The target is a DUF7529 family protein from Halobacterium, possibly a single domain of it: MPEEPAPGDDDPLPEEQADVQEREDRLDDMAANADEYKQSWKATLEDMHALAEQREAEGWDVLELVAGDTAPMGRDTNDDDGEFGLSYVVGAEDAEAFREVVEAGEFPVYDVYRQTQMGHVFIVTELRDPGTEQVVFIAGAYVQRDEKMCAYTAREEGEMYTHVRKLDGTKLAVVRHDATRSSSRTPTGCPTSPRAGSATRRRPESAARRAESVS

The starting design is a 67-residue minibinder: SEDLSALMFMLSIGHRQDPEVAAALVRRYRGEFSGEDRKELAEFVRFLASKNPKFRELVRDFLEEFQ

Co-folded model of the target and the binder:
Amino acid sequence: MPEEPAPGDDDPLPEEQADVQEREDRLDDMAANADEYKQSWKATLEDMHALAEQREAEGWDVLELVAGDTAPMGRDTNDDDGEFGLSYVVGAEDAEAFREVVEAGEFPVYDVYRQTQMGHVFIVTELRDPGTEQVVFIAGAYVQRDEKMCAYTAREEGEMYTHVRKLDGTKLAVVRHDATRSSSRTPTGCPTSPRAGSATRRRPESAARRAESVS
Amino acid sequence: SEDLSALMFMLSIGHRQDPEVAAALVRRYRGEFSGEDRKELAEFVRFLASKNPKFRELVRDFLEEFQ
């Protein structure tokens, strides 16, 4: 550790103790990047719509949700009995539609489509129930660094969960998945099939794993 | 609207990492929305404020406007 000549601290405090100028610089940087963030989000929503159209053409009943907030949840930071994974918060209209769909199905099949840009993950989660021929897509985005513990735990446990909530915190559903590495596609075309080792491993022997609904 | 969705996305990612910048975004763009879009923004800001007390203090005046 050759850094001892420096003040030798972990320095979160001074973050350059964000003096006024540094704070104003960060604001200018975020504002300057706002168009890029908006474009990446728009591309994510367009990709979700294209996936939904494809599933409709294949005969599925499709619901699209747009999360206002997406958060990776680690085992040590949640109070859901270790149900780590991604938590999506949706608005009231989407919540009502989702409640009806999740009440009717179990959604055992899980895929994700993700892209990392500007240190953020833009994601579309696909939940399918072949028994009812229903598909739910959820678009979200979160800071890439925040997924570290959740991704590590999912690889260790071989499972993870998708949580859907309302803005008031009401839990709408918790759906269990066999955890795999996500695979991603660029938003310039229809997403390709996920690669081997992604969440698309459809486990023939795993009928005991079922989607859970929390209302 | 797409503009509202984009702002909400930026607030979602920013309110924890830099609540002062997130609050400044609220102040900068709140005049661009009216009617139902403005109500939706207020509900979302209230949700984020419930998760981060520092952000809540910084947006208190905005939230009181919708009481």

The site combines a helical face of the target (M30, A34, Y37, K38, W41), neighboring strands (G68, D69, V89, H120, F122, A141, V143) and a loop around L167. The binder's first helix lies against both the helical face and the strands, its second sits near target R26 and M30, and its third covers target D69 and L167. All structures and outcomes here are computed, and none has been measured. Each step mutates the best design so far and is compared with it.

Introduced into the binder's first helix, S12G gives a predicted affinity that is compromised. The serine hydrogen-bonds to target D69, and with glycine the model finds no reliable way to place the binder. Glycine has no hydroxyl and tends to destabilize helices, so either effect may be responsible. The serine stays.

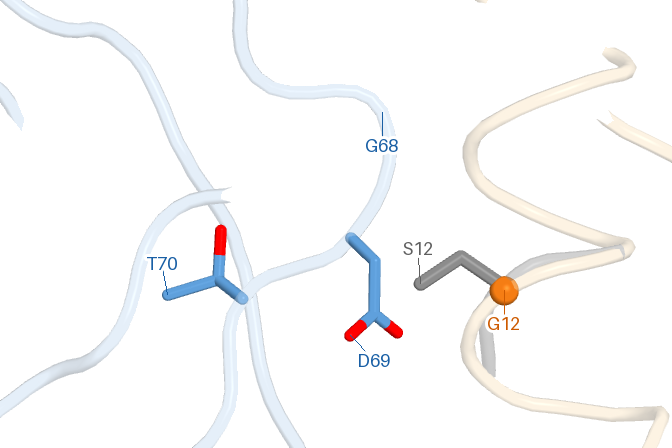
S12G beside target G68, D69 and T70, with the old side chain in gray, the new one in orange and target residues in blue. Throughout, dashed lines are the polar contacts of just the one model drawn; only those that persist from model to model count as bonds in the text.

For A6E and S50R together, the model expects binding to rise. In the first helix, E6 rests against target K38 as the alanine did, now putting a negative charge near the lysine. In the third, S50 had no lasting contact, whereas the longer R50 hydrogen-bonds to the backbone of target L167. Binder M10 also picks up target M30. This step cannot divide the credit, and both mutations are carried forward.

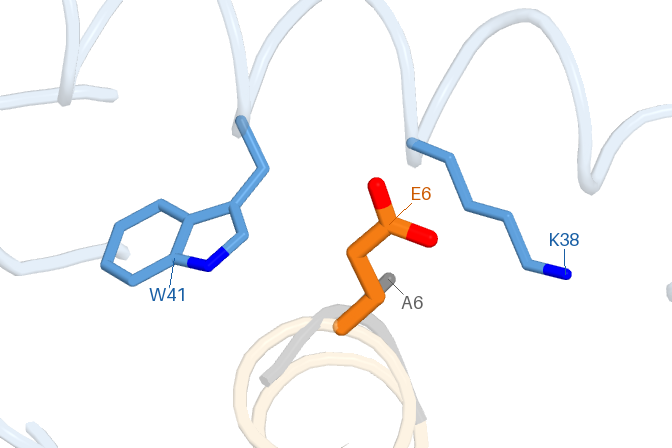
A6E with target K38 and W41.

Next comes M8F, and the predicted verdict is a gain. Both side chains only graze target G68 from the first helix. Elsewhere, binder Q17 gains packing on target V143, while binder L25 loses target M30. The contacts do not clearly explain the improvement, but F8 is kept.

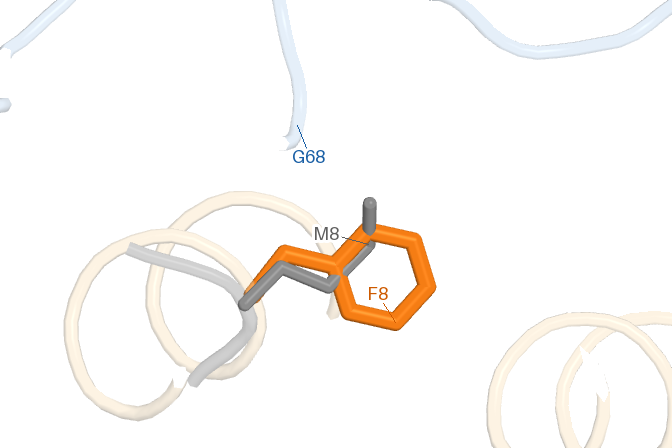
M8F with target G68.

If E40D is applied to the binder, binding is expected to stay flat. Neither acid holds a steady contact from this spot in the third helix, so shortening the side chain plausibly costs little. Binder E6 adds packing on target W41 without evident benefit, and E40 stays.

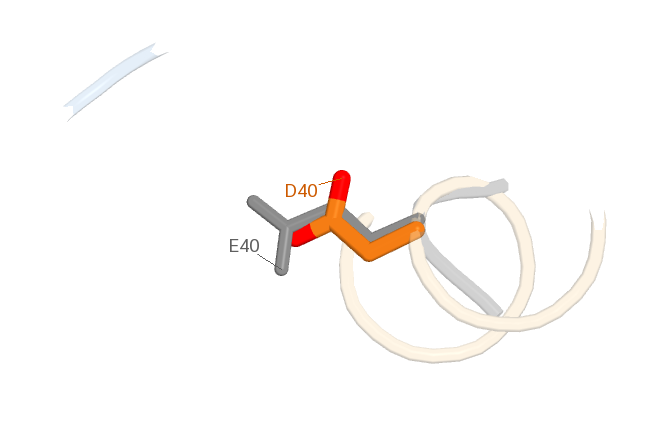
E40D, with no target residue close enough to be drawn.

The K51Q variant's predicted affinity for the target is maintained. Glutamine gives up the salt bridge from the third helix to target D69, but binder R16 forms one with the same aspartate, and binder L25 regains target M30. One positive charge may be standing in for another. With no clear advantage to the change, K51 remains.

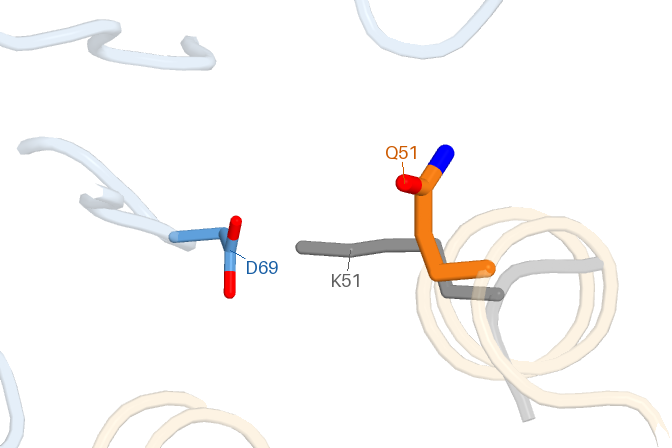
K51Q with target D69.

Placed in the second helix, E20Q gives a computed affinity that is conserved. Glutamine still lies against target R23 but loses the glutamate's salt bridge to it, while binder D18 gains packing on target R26. Exposed ion pairs compete with water and often contribute little, which may be the case here. E20 is retained.

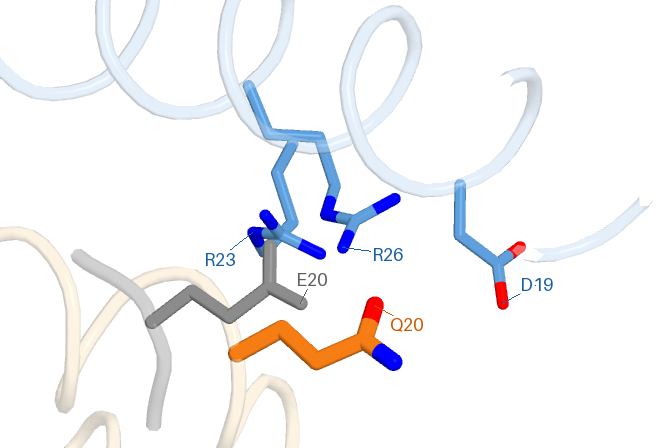
E20Q with target D19, R23 and R26.

For F9A combined with F47Q, the model expects binding to fall sharply. In the first helix, F9 sits among target Y37, W41, F122 and A141. In the third, F47 covers target D69, V89 and L167. With both rings gone, the binder has no trustworthy modelled position. Stripping nonpolar surface from two helices at once is the likely cause, though each mutation's share is unknown. Neither is kept.

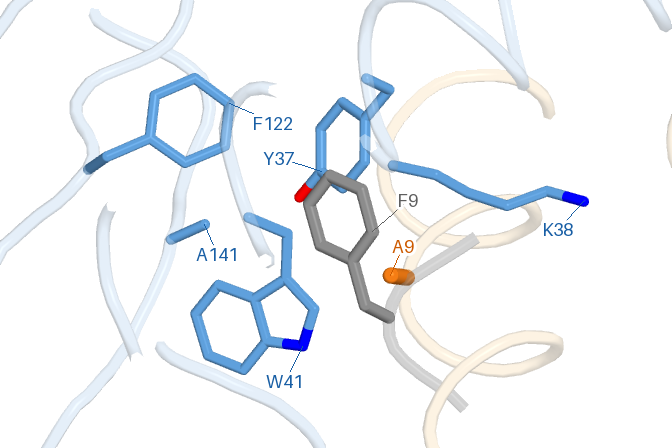
F9A with target Y37, K38, W41, F122 and A141.

The predicted verdict on F44K is a loss. From the third helix, the phenylalanine lies across target G68, D69 and L167, whereas lysine only brushes L167 and forms no salt bridge with D69. Binder F8 picks up L167, but binder S5 loses its hydrogen bond to target W41. A flat ring probably suits the surface over a glycine better than a flexible, charged chain does, and F44 stays.

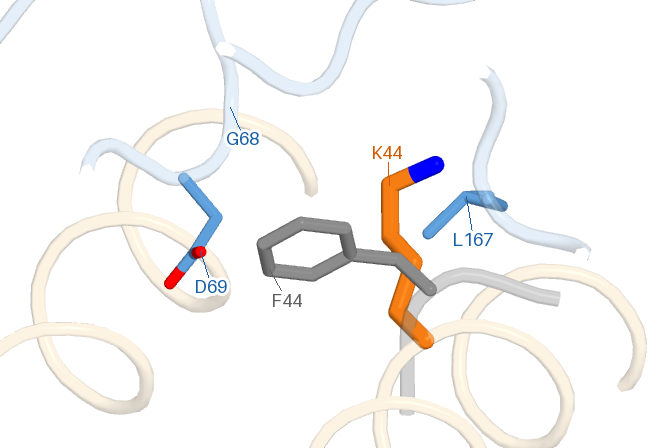
F44K with target G68, D69 and L167.

If M10L is applied to the binder, binding is predicted to go up. Leucine keeps the methionine's packing on target A34 and Y37 and adds K38. Its compact, branched shape may fit this helical face more snugly, with less flexibility to lose on binding. L10 joins the best design so far.

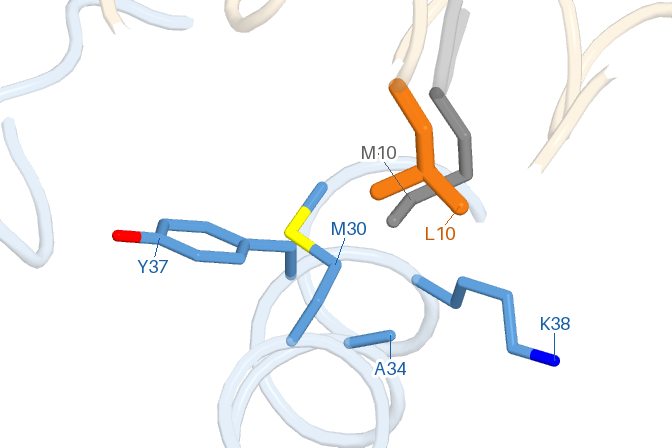
M10L with target M30, A34, Y37 and K38.

The F9A variant, this time with no accompanying mutation, has a decreased predicted affinity. Alanine still touches target W41 but cannot reach Y37, F122 or A141, presumably leaving the pocket underfilled. F9 therefore matters by itself and is retained. The drop is smaller than with F47Q included, which hints that F47 contributes too, although the background now differs at position 10.

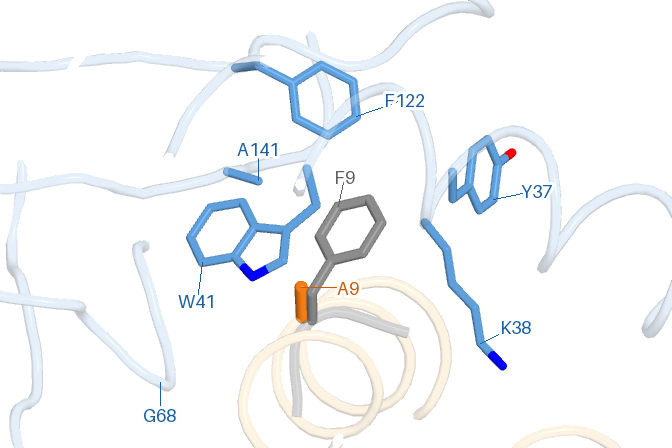
F9A with target Y37, W41, F122 and A141.

Introduced into the binder, the reversion E6A gives a modelled affinity that is reduced. Alanine still contacts target K38, while binder Q17 loses target V143. This isolates one half of the earlier pair and supports keeping E6. A reasonable inference is that its negative charge complements target K38 and K42.

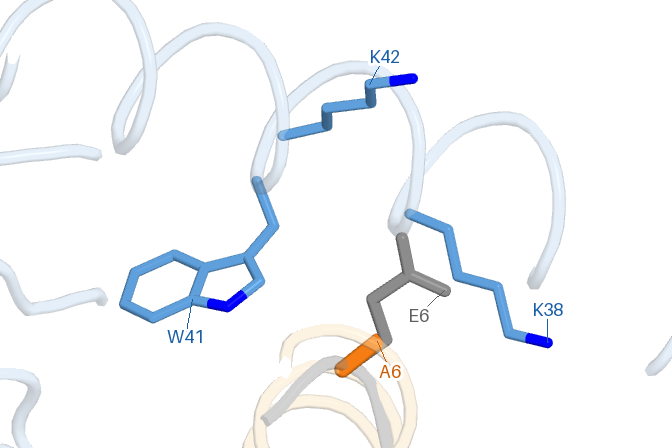
E6A with target K38, W41 and K42.

For F9H, the model expects binding to fall steeply. Histidine holds on to target W41 and A141 but loses Y37 and F122. Binder L10 also loses target K38, and new packing of binder L25 and R28 on target L27 does not make up for it. Histidine fares worse than alanine did, perhaps because it brings polar nitrogens into a nonpolar pocket as well as filling it poorly. F9 stays.

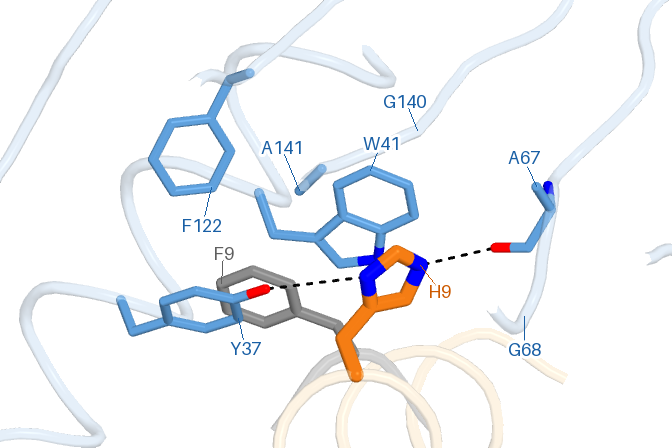
F9H with target Y37, W41, F122 and A141.

S12N and L48R are tried together, and the predicted verdict is a heavy loss. Asparagine gives up the serine's hydrogen bond and packing with target D69, only skimming D69, T70, A141 and Y142. In the third helix, L48 scarcely reached D69, and R48 now forms a salt bridge with it while binder K51 loses its own. Binder I13 and R16 gain target M30 and V143 respectively, and binder Q17 loses V143. Disturbed pairing around D69 is a plausible cause, but neither mutation can be blamed alone, and both are dropped.

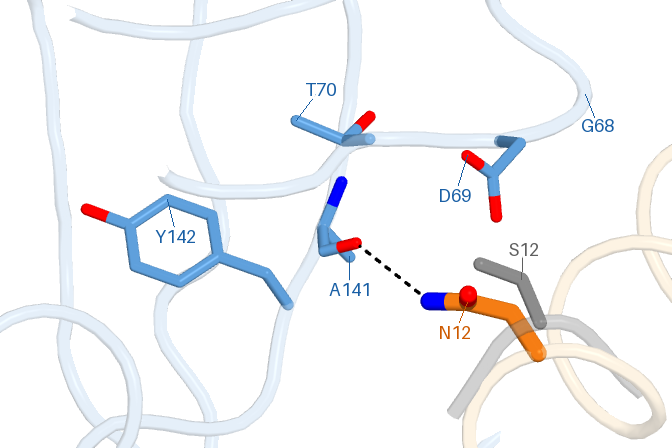
S12N with target G68, D69, T70, A141 and Y142.

If E6W is applied to the binder, binding is expected to go down. Tryptophan keeps target K38 and adds W41, which binder S5 now packs against too. Further along the helix, however, binder L10, I13 and Q17 lose target K38, Y37 and V143 respectively. The bulky ring may shift the helix, and like alanine it lacks the negative charge. E6 remains.

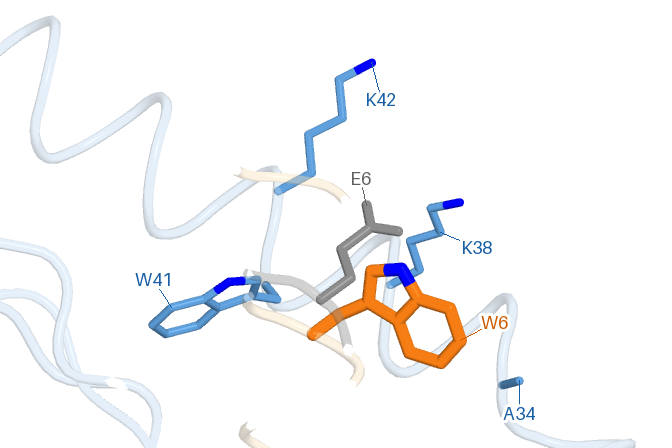
E6W with target A34, K38, W41 and K42.

The I13L variant's computed affinity is decreased. Isoleucine, in the first helix, touches both target Y37 and H120, while leucine reaches only H120. The two residues are the same size, so the position of the branch probably decides the fit. I13 is kept.

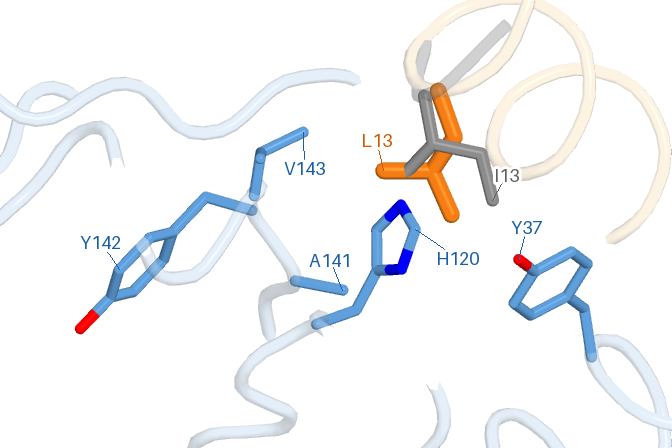
I13L with target Y37, H120 and V143.

Introduced into the binder, L10F gives a predicted affinity that is weakened. The ring meets the same target residues as leucine: A34, Y37 and K38. The contacts thus offer no explanation, though a rigid ring may sit less comfortably there. Leucine outperforms both methionine and phenylalanine in the predictions, and it stays.

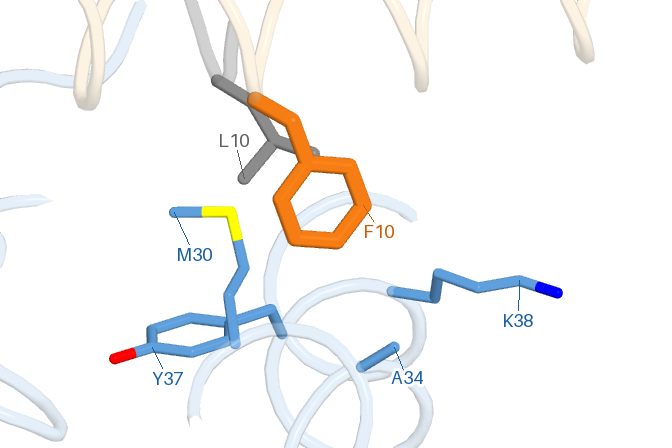
L10F with target M30, A34, Y37 and K38.

For E43I, the model expects binding to rise. The glutamate, in the third helix, hardly touched target L167, whereas isoleucine packs on both L167 and D168. Binder F8 and E40 also gain L167, and binder F44 gains target V89, although binder F47 loses L167 and R50 loses its hydrogen bond to that residue's backbone. A nonpolar side chain likely helps by covering the leucine and removing a negative charge near D168. The mutation is kept.

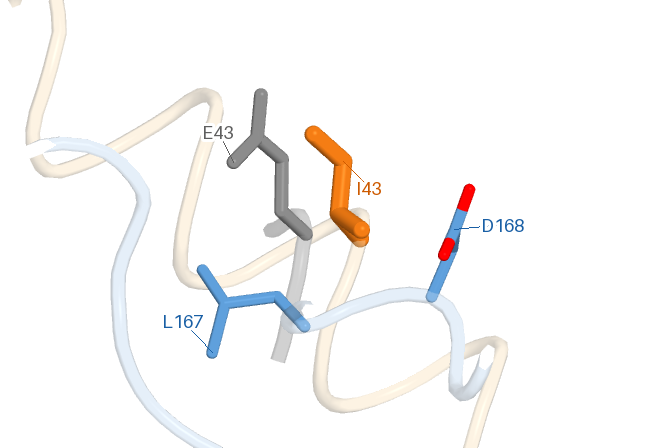
E43I with target L167 and D168.

The best design overall carries A6E, M8F, M10L, E43I and S50R. It is predicted to bind far better than the starting design, with a confidently modelled interface.

Its sequence is: SEDLSELFFLLSIGHRQDPEVAAALVRRYRGEFSGEDRKELAIFVRFLARKNPKFRELVRDFLEEFQ

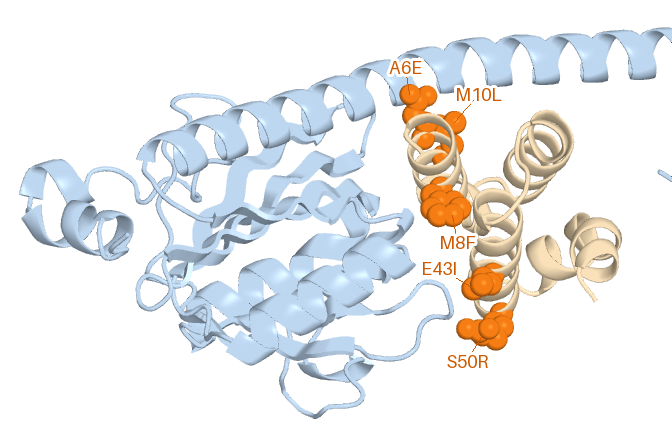
The final complex, with the target in pale blue, the binder in pale orange and the side chains that differ from the start as orange spheres.

The predictions favor a first helix anchored by F9 in the pocket of target Y37, W41, F122 and A141. Around that anchor they favor leucine at binder position 10, isoleucine at 13, and glutamate at 6, which in the final model forms a salt bridge with target K42. Target D69 is well served by the small hydrogen-bond donor S12, with a positive charge nearby, although that charge apparently need not come from K51.

On the strands and the L167 loop, the predictions favor nonpolar cover from binder F8, I43 and F44. Binder F47 and R50 also lie here, the latter ending up hydrogen-bonded to the backbone of target D168, but neither is tested alone. Binder positions 20 and 40 tolerate the conservative changes tried.

The changes to avoid are a small or polar residue at binder position 9, glycine at 12, lysine at 44, leucine at 13, alanine at 6, bulky rings at 6 or 10, and the pairing of N12 with R48. Across this site, well-fitted nonpolar side chains appear to count for more than added bulk or an extra salt bridge.